# Substitutions in a minibinder against a MarR family regulator

A methionine at the start of a helix, flanked by glutamines, lies in the middle of the site considered here. The target is a MarR family winged helix-turn-helix transcriptional regulator from Phyllobacteriaceae, and the binder is a 66-residue miniprotein. All structures and outcomes are computational predictions, untested by experiment.

Target sequence: MENQLGQLSKAIAFLAEFRKLDSEMQMQTALIFLLIAKDEGCSVRDLEQLTGLTSASCSRNVAALSDVGRKGNPGHNLVAVKVDADDRRQRNLFLTTKGRAVLASALEGFRNAD

Starting binder: MDFMEFFKKFNQAINNDDDEEAIRLAREFLGPETVAAVAASVDDGDKDKRYNILQWAAFLKFLLDL

The predicted pose of the binder on its target:
């Protein structure tokens, strides 16, 4: 029981950081951000294969995380999109400075939630 | 089944409009008790809300290493 309460506190702190950005953020958007953070330089195609999301869905989530945004919502500017030097069709995904700060804040709350 | 495998299969089931498979996967990953609780909290006709809550529950399980 005590172990479950400690784990729950970590989850609440983590979610609180994403809630600061967008109280209606979908889980898949947060997950895509974390997948990019885990493997900077990955492509949208990599995300489609990893997540099972459609190409359109992945593109919308990446747009929401970038400086482009989605219809009705400004982008969070957490992710930067770069054209792959070797394959002009491929977009490689990296964290922005803001993205790194958000990640650090989220992980700090997770780590400190004893 | 790990979280990323669950997430991929769950989305594939949703993409195919296969609610039975989506729920089966959720029961396998999260346990039937959690799935029943989510179903009780959401109207039957609001599948998208139910799926989103189930995805968040699965993600939290992954983050907590449960």
């Amino acid at each position: 029981m005590e172990n479950q309460l400690g784990q729950l506190s970590k989850a609440i702190a983590f979610l609180a950081e994403f809630r600061k950005l967008d109280s209606e953020m979908q889980m898949q958007t947060a997950l895509i951000f974390l997948l990019i953070a885990k493997d900077e330089g990955c492509s949208v195609r990599d995300l489609e294969q990893l997540t099972g999301l459609t190409s359109a869905s992945c593109s919308r989530n990446v747009a929401a995380l970038s400086d482009v945004g989605r219809k009705g919502n400004p982008g969070h500017n957490l992710v930067a999109v770069k054209v792959d030097a070797d394959d002009r069709r491929q977009r490689n995904l990296f964290l922005t400075t803001k993205g790194r700060a958000v990640l650090a804040s989220a992980l700090e709350g997770f780590r400190n939630a004893d | 089944m790990d979280f990323m495998e669950f997430f991929k299969k769950f989305n594939q089931a949703i993409n195919n409009d296969d609610d039975e498979e989506a729920i089966r996967l959720a029961r396998e990953f999260l346990g039937p008790e959690t799935v029943a609780a989510v179903a009780a909290s959401v109207d039957d006709g609001d599948k998208d809300k139910r799926y989103n809550i189930l995805q968040w529950a699965a993600f939290l399980k992954f983050l907590l290493d449960l």

That methionine, target Met27, initially meets both of the binder's contacting helices, through Phe7 on helix 1 and Gln55, Trp56 and Phe59 on helix 4. Helix 1 also covers target Leu31 and Leu35 and hydrogen-bonds to the backbone of target Gln49, Thr51 and Gly52. Helix 4 extends across target Ala11, Phe14 and Leu15.

Every substitution is in the binder. Each round is compared with the baseline, the best design up to that point.

## Round 1: proline in place of Asp43, methionine in place of Leu64, glutamine in place of Leu66

Predicted affinity rises, and this design becomes the baseline. Leu64 lay against target Gln7 and Ala11, whereas Met64 reaches Gln4, Gln7 and Leu8. The backbone hydrogen bond to target Gln7 passes from position 64 to the previously idle position 66, and binder Leu63 picks up target Ala11. Loop position 43 stays off the interface. A better-seated C-terminus may explain the gain, though no substitution is tested alone.

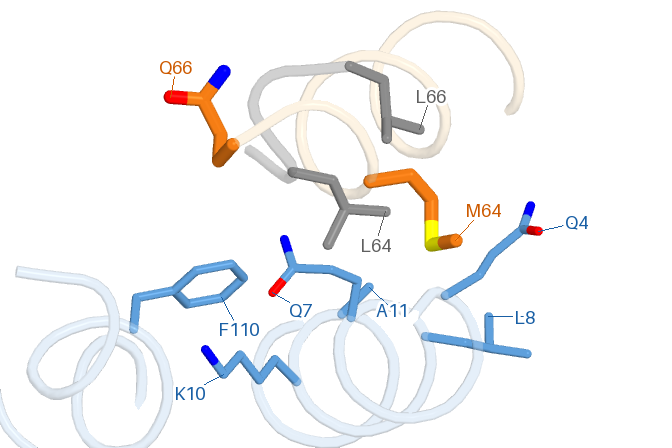
Methionine in place of Leu64 and glutamine in place of Leu66 near target Gln4, Gln7 and Leu8, with old side chains gray, new ones orange and target residues blue. Dashes in these pictures mark polar contacts in a single prediction; a bond that most other predictions lack is treated as absent in the text.

## Round 2: lysine in place of Met4, tryptophan in place of Lys8

The pair is predicted to be damaging and is dropped. Met4 rested on target Leu31 and Leu35, while Lys8 lay along target Thr51 and hydrogen-bonded to the Gln49 backbone. The variant has no reliable modelled placement. A charge beside the leucines and a bulky ring replacing the flexible donor are both plausible liabilities.

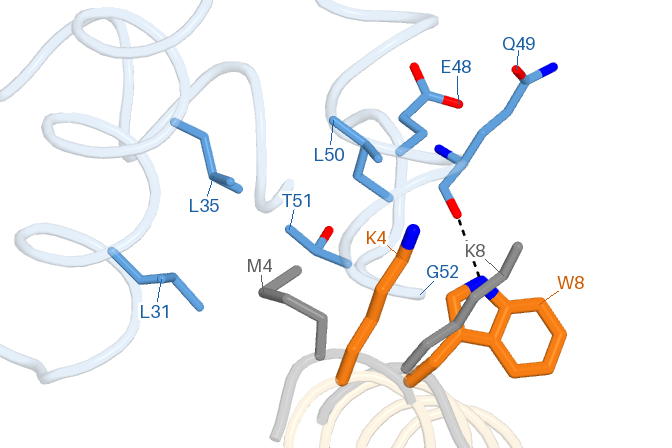
Lysine in place of Met4 and tryptophan in place of Lys8, with target Leu31, Leu35, Gln49 and Thr51.

## Round 3: glutamine in place of Leu60

The binder is more likely to bind, by the model, and Gln60 is kept. Leu60 only grazed target Ala11, and glutamine brushes Leu8, Ala11 and Leu15 just as lightly. A partly exposed position may suit a neutral polar side chain, but such faint contacts do not explain the gain.

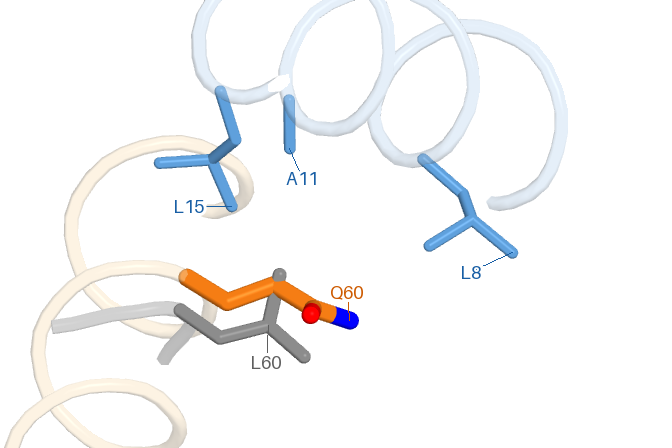
Glutamine in place of Leu60, beside target Leu8, Ala11 and Leu15.

## Round 4: aspartate in place of Ile14, leucine in place of Gln55

Together these are predicted to be advantageous, and both enter the baseline. Position 14 has no lasting target contact in either form. Position 55 still lies on target Met27, and leucine is plausibly the better partner for that nonpolar side chain. The gain comes even though binder Met4 loses target Leu31 and Leu35, and binder Leu63 loses target Phe110.

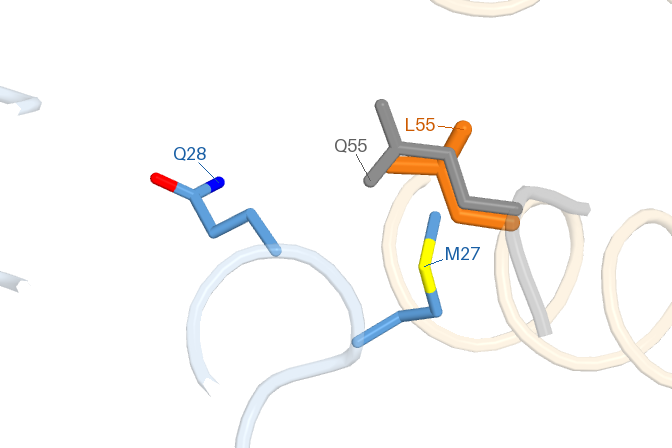
Leucine in place of Gln55, next to target Met27 and Gln28.

## Round 5: arginine in place of Asn16, isoleucine in place of Ala22, glutamate in place of Asp48

Predicted affinity rises, so all three are carried forward. Asp48 made no regular contact, but Glu48, longer by a methylene, hydrogen-bonds to target Gln26. Binder Trp56 also gains target Met25 in the same loop. Positions 16 and 22 remain off the interface. The extra reach is an appealing explanation, although effects within the binder may contribute.

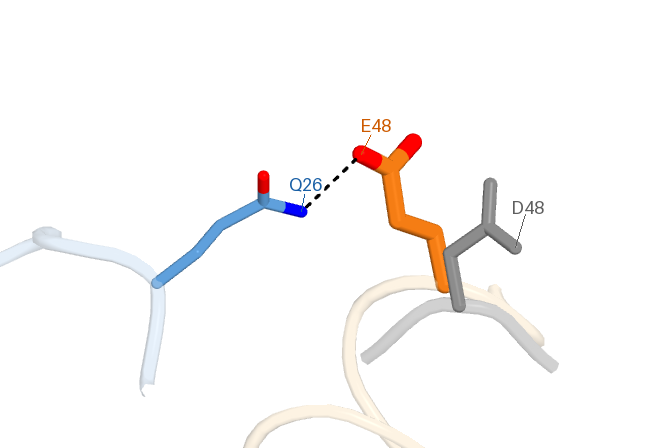
Glutamate in place of Asp48, with target Gln26.

## Round 6: glutamate in place of Asp2, glycine in place of Asp17, glutamate in place of Arg27

The set is predicted to be tolerated, with no clear gain, and the baseline stands. None of these positions engages the target before or after, which fits the indifference even to a charge reversal on helix 2.

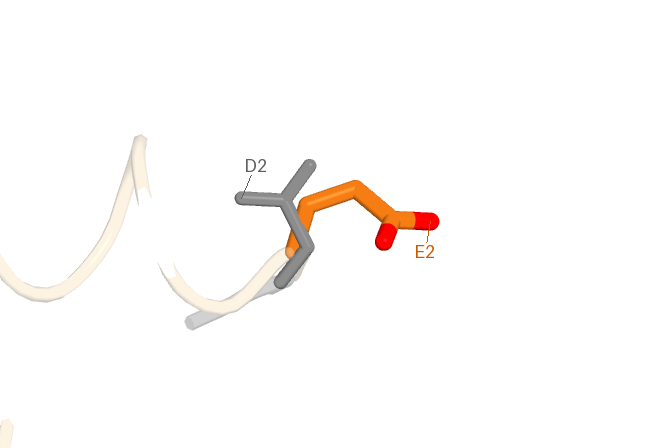
Glutamate in place of Asp2, with no target residue near enough to draw.

## Round 7: methionine in place of Leu63

By the model, this variant is less likely to bind, and Leu63 stays. Leucine covers target Ala11, Phe14 and Leu15, whereas methionine misses Leu15. Binder Trp56 also loses target Met25, and binder Met64 loses its backbone hydrogen bond to target Gln7. The branched side chain appears to seat helix 4 better than an equally nonpolar, unbranched one.

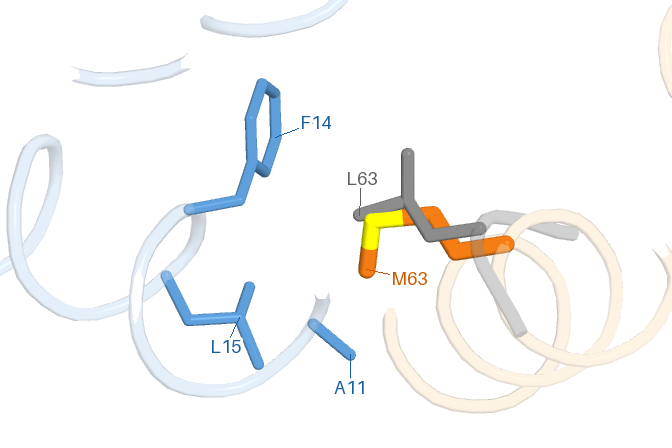
Methionine in place of Leu63, against target Ala11, Phe14 and Leu15.

## Round 8: proline in place of Asp44

Predicted affinity is essentially unchanged, and the proline is not adopted. Neither residue holds a contact with the target. Proline restricts the backbone, but this loop shows no evident benefit from it.

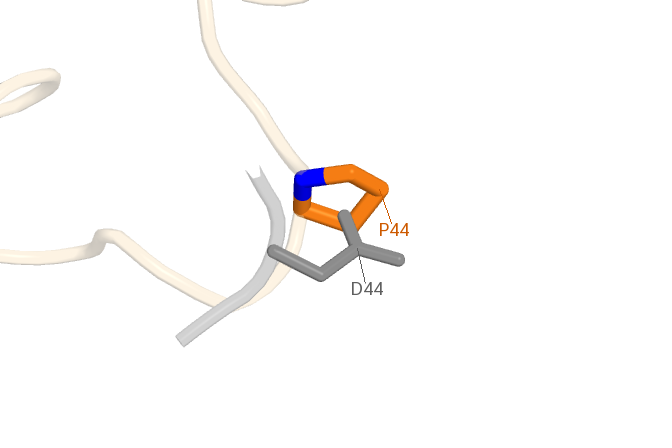
Proline in place of Asp44, with no target residue within drawing range.

## Round 9: glutamine in place of Glu48, isoleucine in place of Phe59

Predicted affinity falls sharply, and the baseline is retained. Glu48 bonded to target Gln26, and Phe59 spanned target Phe14, Leu15, Met27 and Leu34. The model cannot place the variant with confidence. Glutamine can still form hydrogen bonds, so suspicion falls more on replacing the broad ring with a smaller, β-branched side chain.

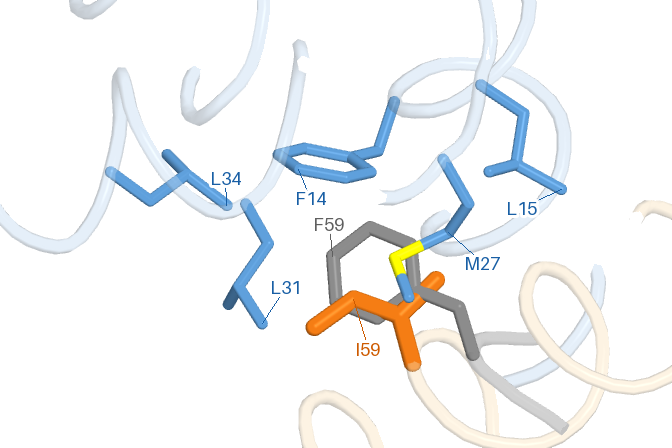
Isoleucine in place of Phe59, among target Phe14, Leu15, Met27 and Leu34.

## Round 10: glycine in place of Asp17, tyrosine in place of Phe29, isoleucine in place of Leu30

This combination is predicted to be advantageous and becomes the baseline. No old or new side chain here steadily touches the target, so contacts offer no explanation. Gly17 also appeared in the neutral round 6, which hints at an indirect effect of the helix 2 substitutions without establishing one.

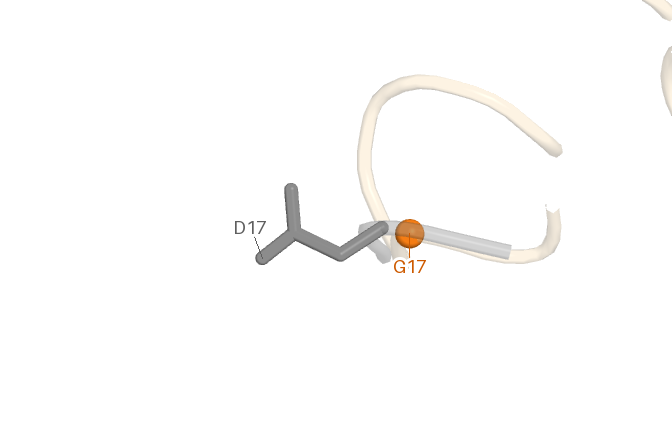
Glycine in place of Asp17, with no target residue close enough to show.

## Round 11: proline in place of Glu48, leucine in place of Phe59, glutamate in place of Gln60

The design is less likely to bind, by the model, and is set aside. Pro48 gives up the hydrogen bond to target Gln26. Leu59 keeps target Leu15 and Met27 but loses Phe14 and Leu34, while Glu60 meets target Leu15 as glutamine did, now carrying a charge. Binder Phe3 loses target Met27, and the backbone bond to target Gln7 moves from position 64 to 63. Any of the three substitutions could contribute.

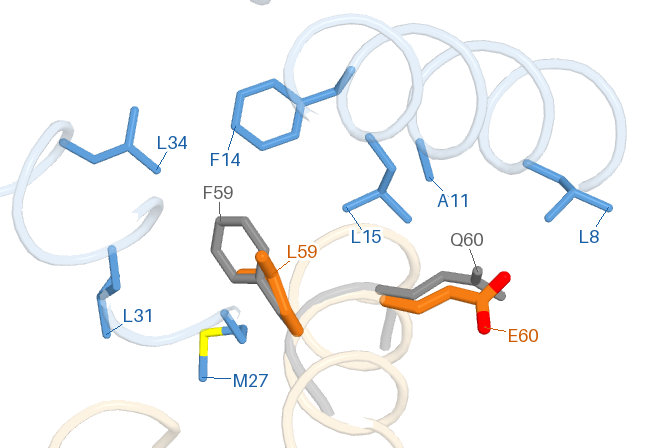
Leucine in place of Phe59 and glutamate in place of Gln60, near target Phe14, Leu15, Met27 and Leu34.

## Round 12: arginine in place of Asn11, valine in place of Phe59

These substitutions are predicted to be severely damaging, and neither is kept. Asn11 hydrogen-bonded to the backbone of target Thr51 and fitted against Gly52 and Leu53. No dependable arrangement emerges for the variant. Arginine may be too long for that close approach, and valine too small for the hollow that Phe59 fills.

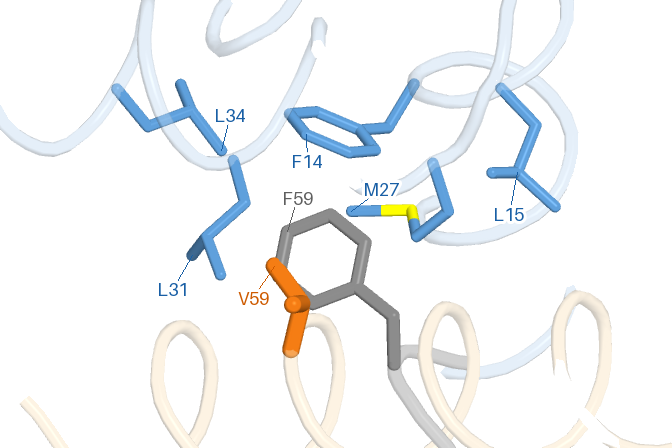
Valine in place of Phe59, facing target Phe14, Leu15, Met27 and Leu34.

## Round 13: isoleucine in place of Met4, tyrosine in place of Leu55, alanine in place of Trp56

Predicted affinity falls steeply, leaving the baseline as it is. In that baseline, Met4 touches target Leu35 and Leu55 touches target Met27. Trp56 covers target Leu15, Met25, Gln26, Met27 and Ala30 and hydrogen-bonds to the Met25 backbone. The variant's position on the target is uncertain. Removing the indole is the most obvious cost, but the other substitutions may add to it.

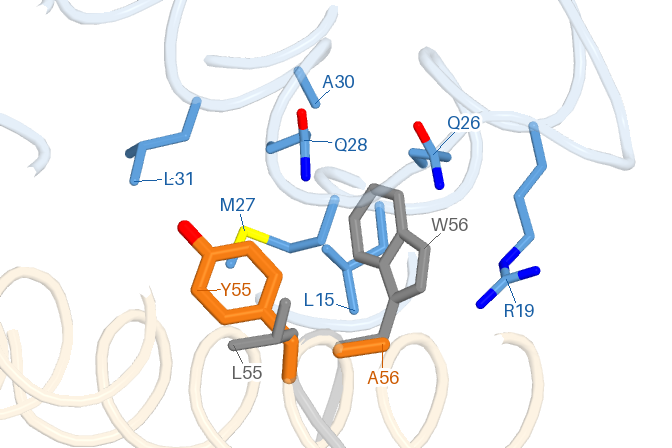
Tyrosine in place of Leu55 and alanine in place of Trp56, overlaid on the baseline's pose near target Leu15, Gln26, Met27 and Ala30.

## Round 14: glutamine in place of Met4

This single substitution makes the binder far less likely to bind, by the model, so Met4 remains. Methionine rests on target Leu35, whereas glutamine only skims target Leu50. Since the two side chains are similar in length, the loss probably reflects a polar amide's poor match to a patch of leucines.

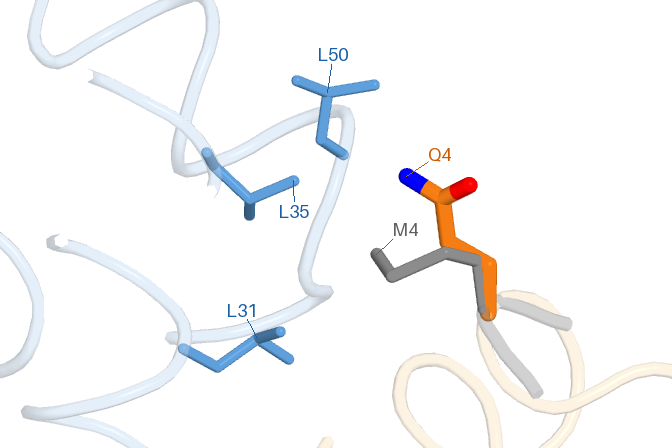
Glutamine in place of Met4, near target Leu31, Leu35 and Leu50.

## Round 15: arginine in place of Phe3, glutamine in place of Leu55

A large fall in predicted affinity follows, and both are discarded. Phe3 lay against target Met27 and Leu31, and Leu55 against Met27. The model finds no convincing complex for the variant. Both substitutions bring polar groups toward the methionine, but earlier baselines accommodated Gln55, making the arginine the likelier main cause.

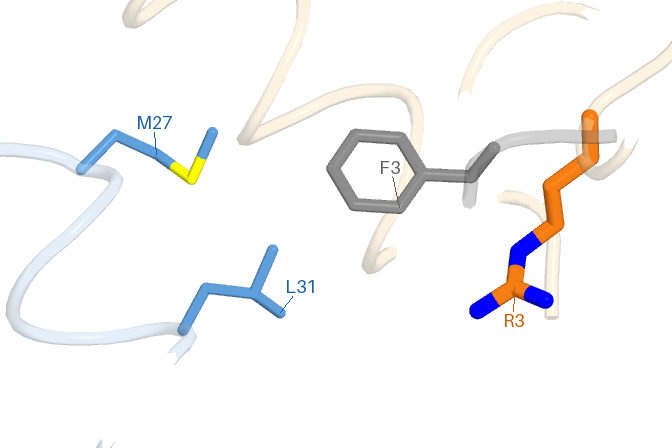
Arginine in place of Phe3, overlaid on the baseline's pose beside target Met27 and Leu31.

## Round 16: alanine in place of Phe59

Alanine is predicted to be highly damaging and is not retained. It keeps only target Met27, giving up Phe14, Leu15 and Leu34, and binder Met64 loses its backbone bond to target Gln7. This isolates the importance of Phe59, whose ring seems to bridge the target's helices and steady the binder's helix 4.

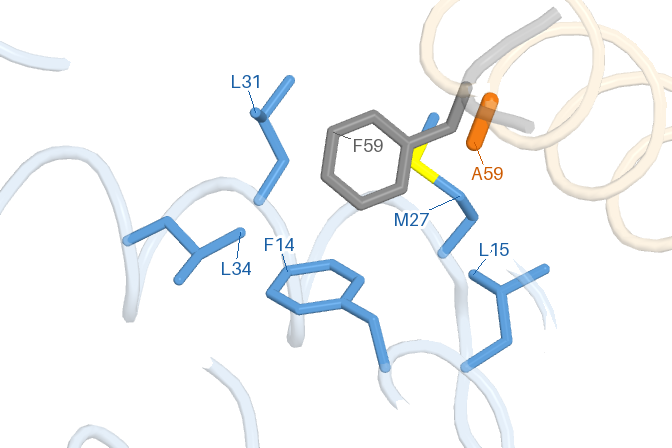
Alanine in place of Phe59, with target Phe14, Leu15, Met27 and Leu34.

## Round 17: leucine in place of Phe59, leucine in place of Met64

Predicted affinity falls a long way, and the baseline holds. Leu59 reaches only target Met27. Leu64 touches target Gln7 and Leu8 but lacks the backbone hydrogen bond to Gln7 that Met64 made, and binder Leu63 loses target Leu15 and Phe110. The reversion at 64 may matter, yet the result fits the other variants at 59, where each smaller side chain accompanies a predicted loss.

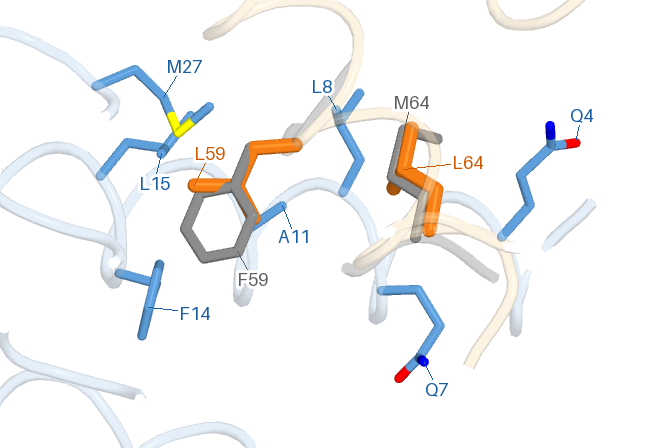
Leucine in place of both Phe59 and Met64, near target Gln7, Leu8, Phe14 and Met27.

## The resulting design and what the target favors

The best design is that of round 10, which also carries the substitutions of rounds 1, 3, 4 and 5. Its interface is modelled with confidence, and its predicted affinity is far above that of the starting binder.

Final binder: MDFMEFFKKFNQADNRGDDEEIIRLAREYIGPETVAAVAASVPDGDKEKRYNILLWAAFQKFLMDQ

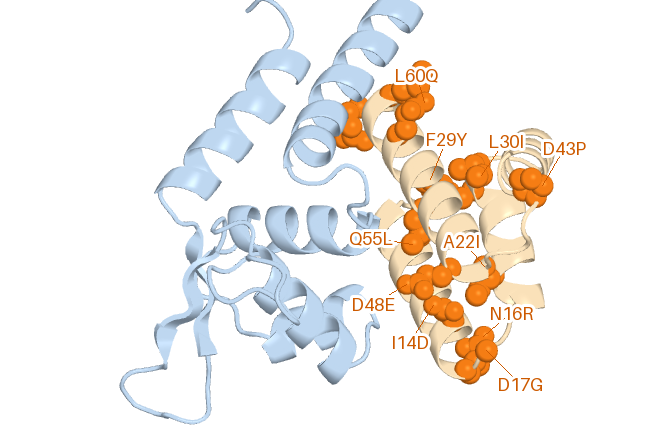
The whole final complex, with the target pale blue, the binder pale orange and side chains that differ from the start as orange spheres.

The predictions favor a nonpolar enclosure around target Met27, built from binder Phe3, Phe7, Leu55, Trp56 and Phe59. The clearest preferences, each tested alone, are a large ring at 59 reaching target Phe14, Leu15 and Leu34, methionine over glutamine at 4 beside target Leu35, and leucine over methionine at 63 on target Ala11, Phe14 and Leu15. Support for Phe3, Leu55 and Trp56 comes from combined substitutions, and Phe7 is never varied.

At the rim, the modelled interface uses polar side chains of suitable reach. Binder Lys8, Asn11 and Asn15 bond to the backbone of target Gln49, Thr51 and Gly52, binder Asn52 to the backbone of target Met27, and binder Glu48 to target Gln26. Glutamine is preferred to leucine at 60, and the backbone of binder Met64 ties the end of helix 4 to target Gln7.

The predictions argue against shrinking the aromatic side chains, placing polar or charged groups against the target's leucine patch, and giving up the rim's hydrogen bonds.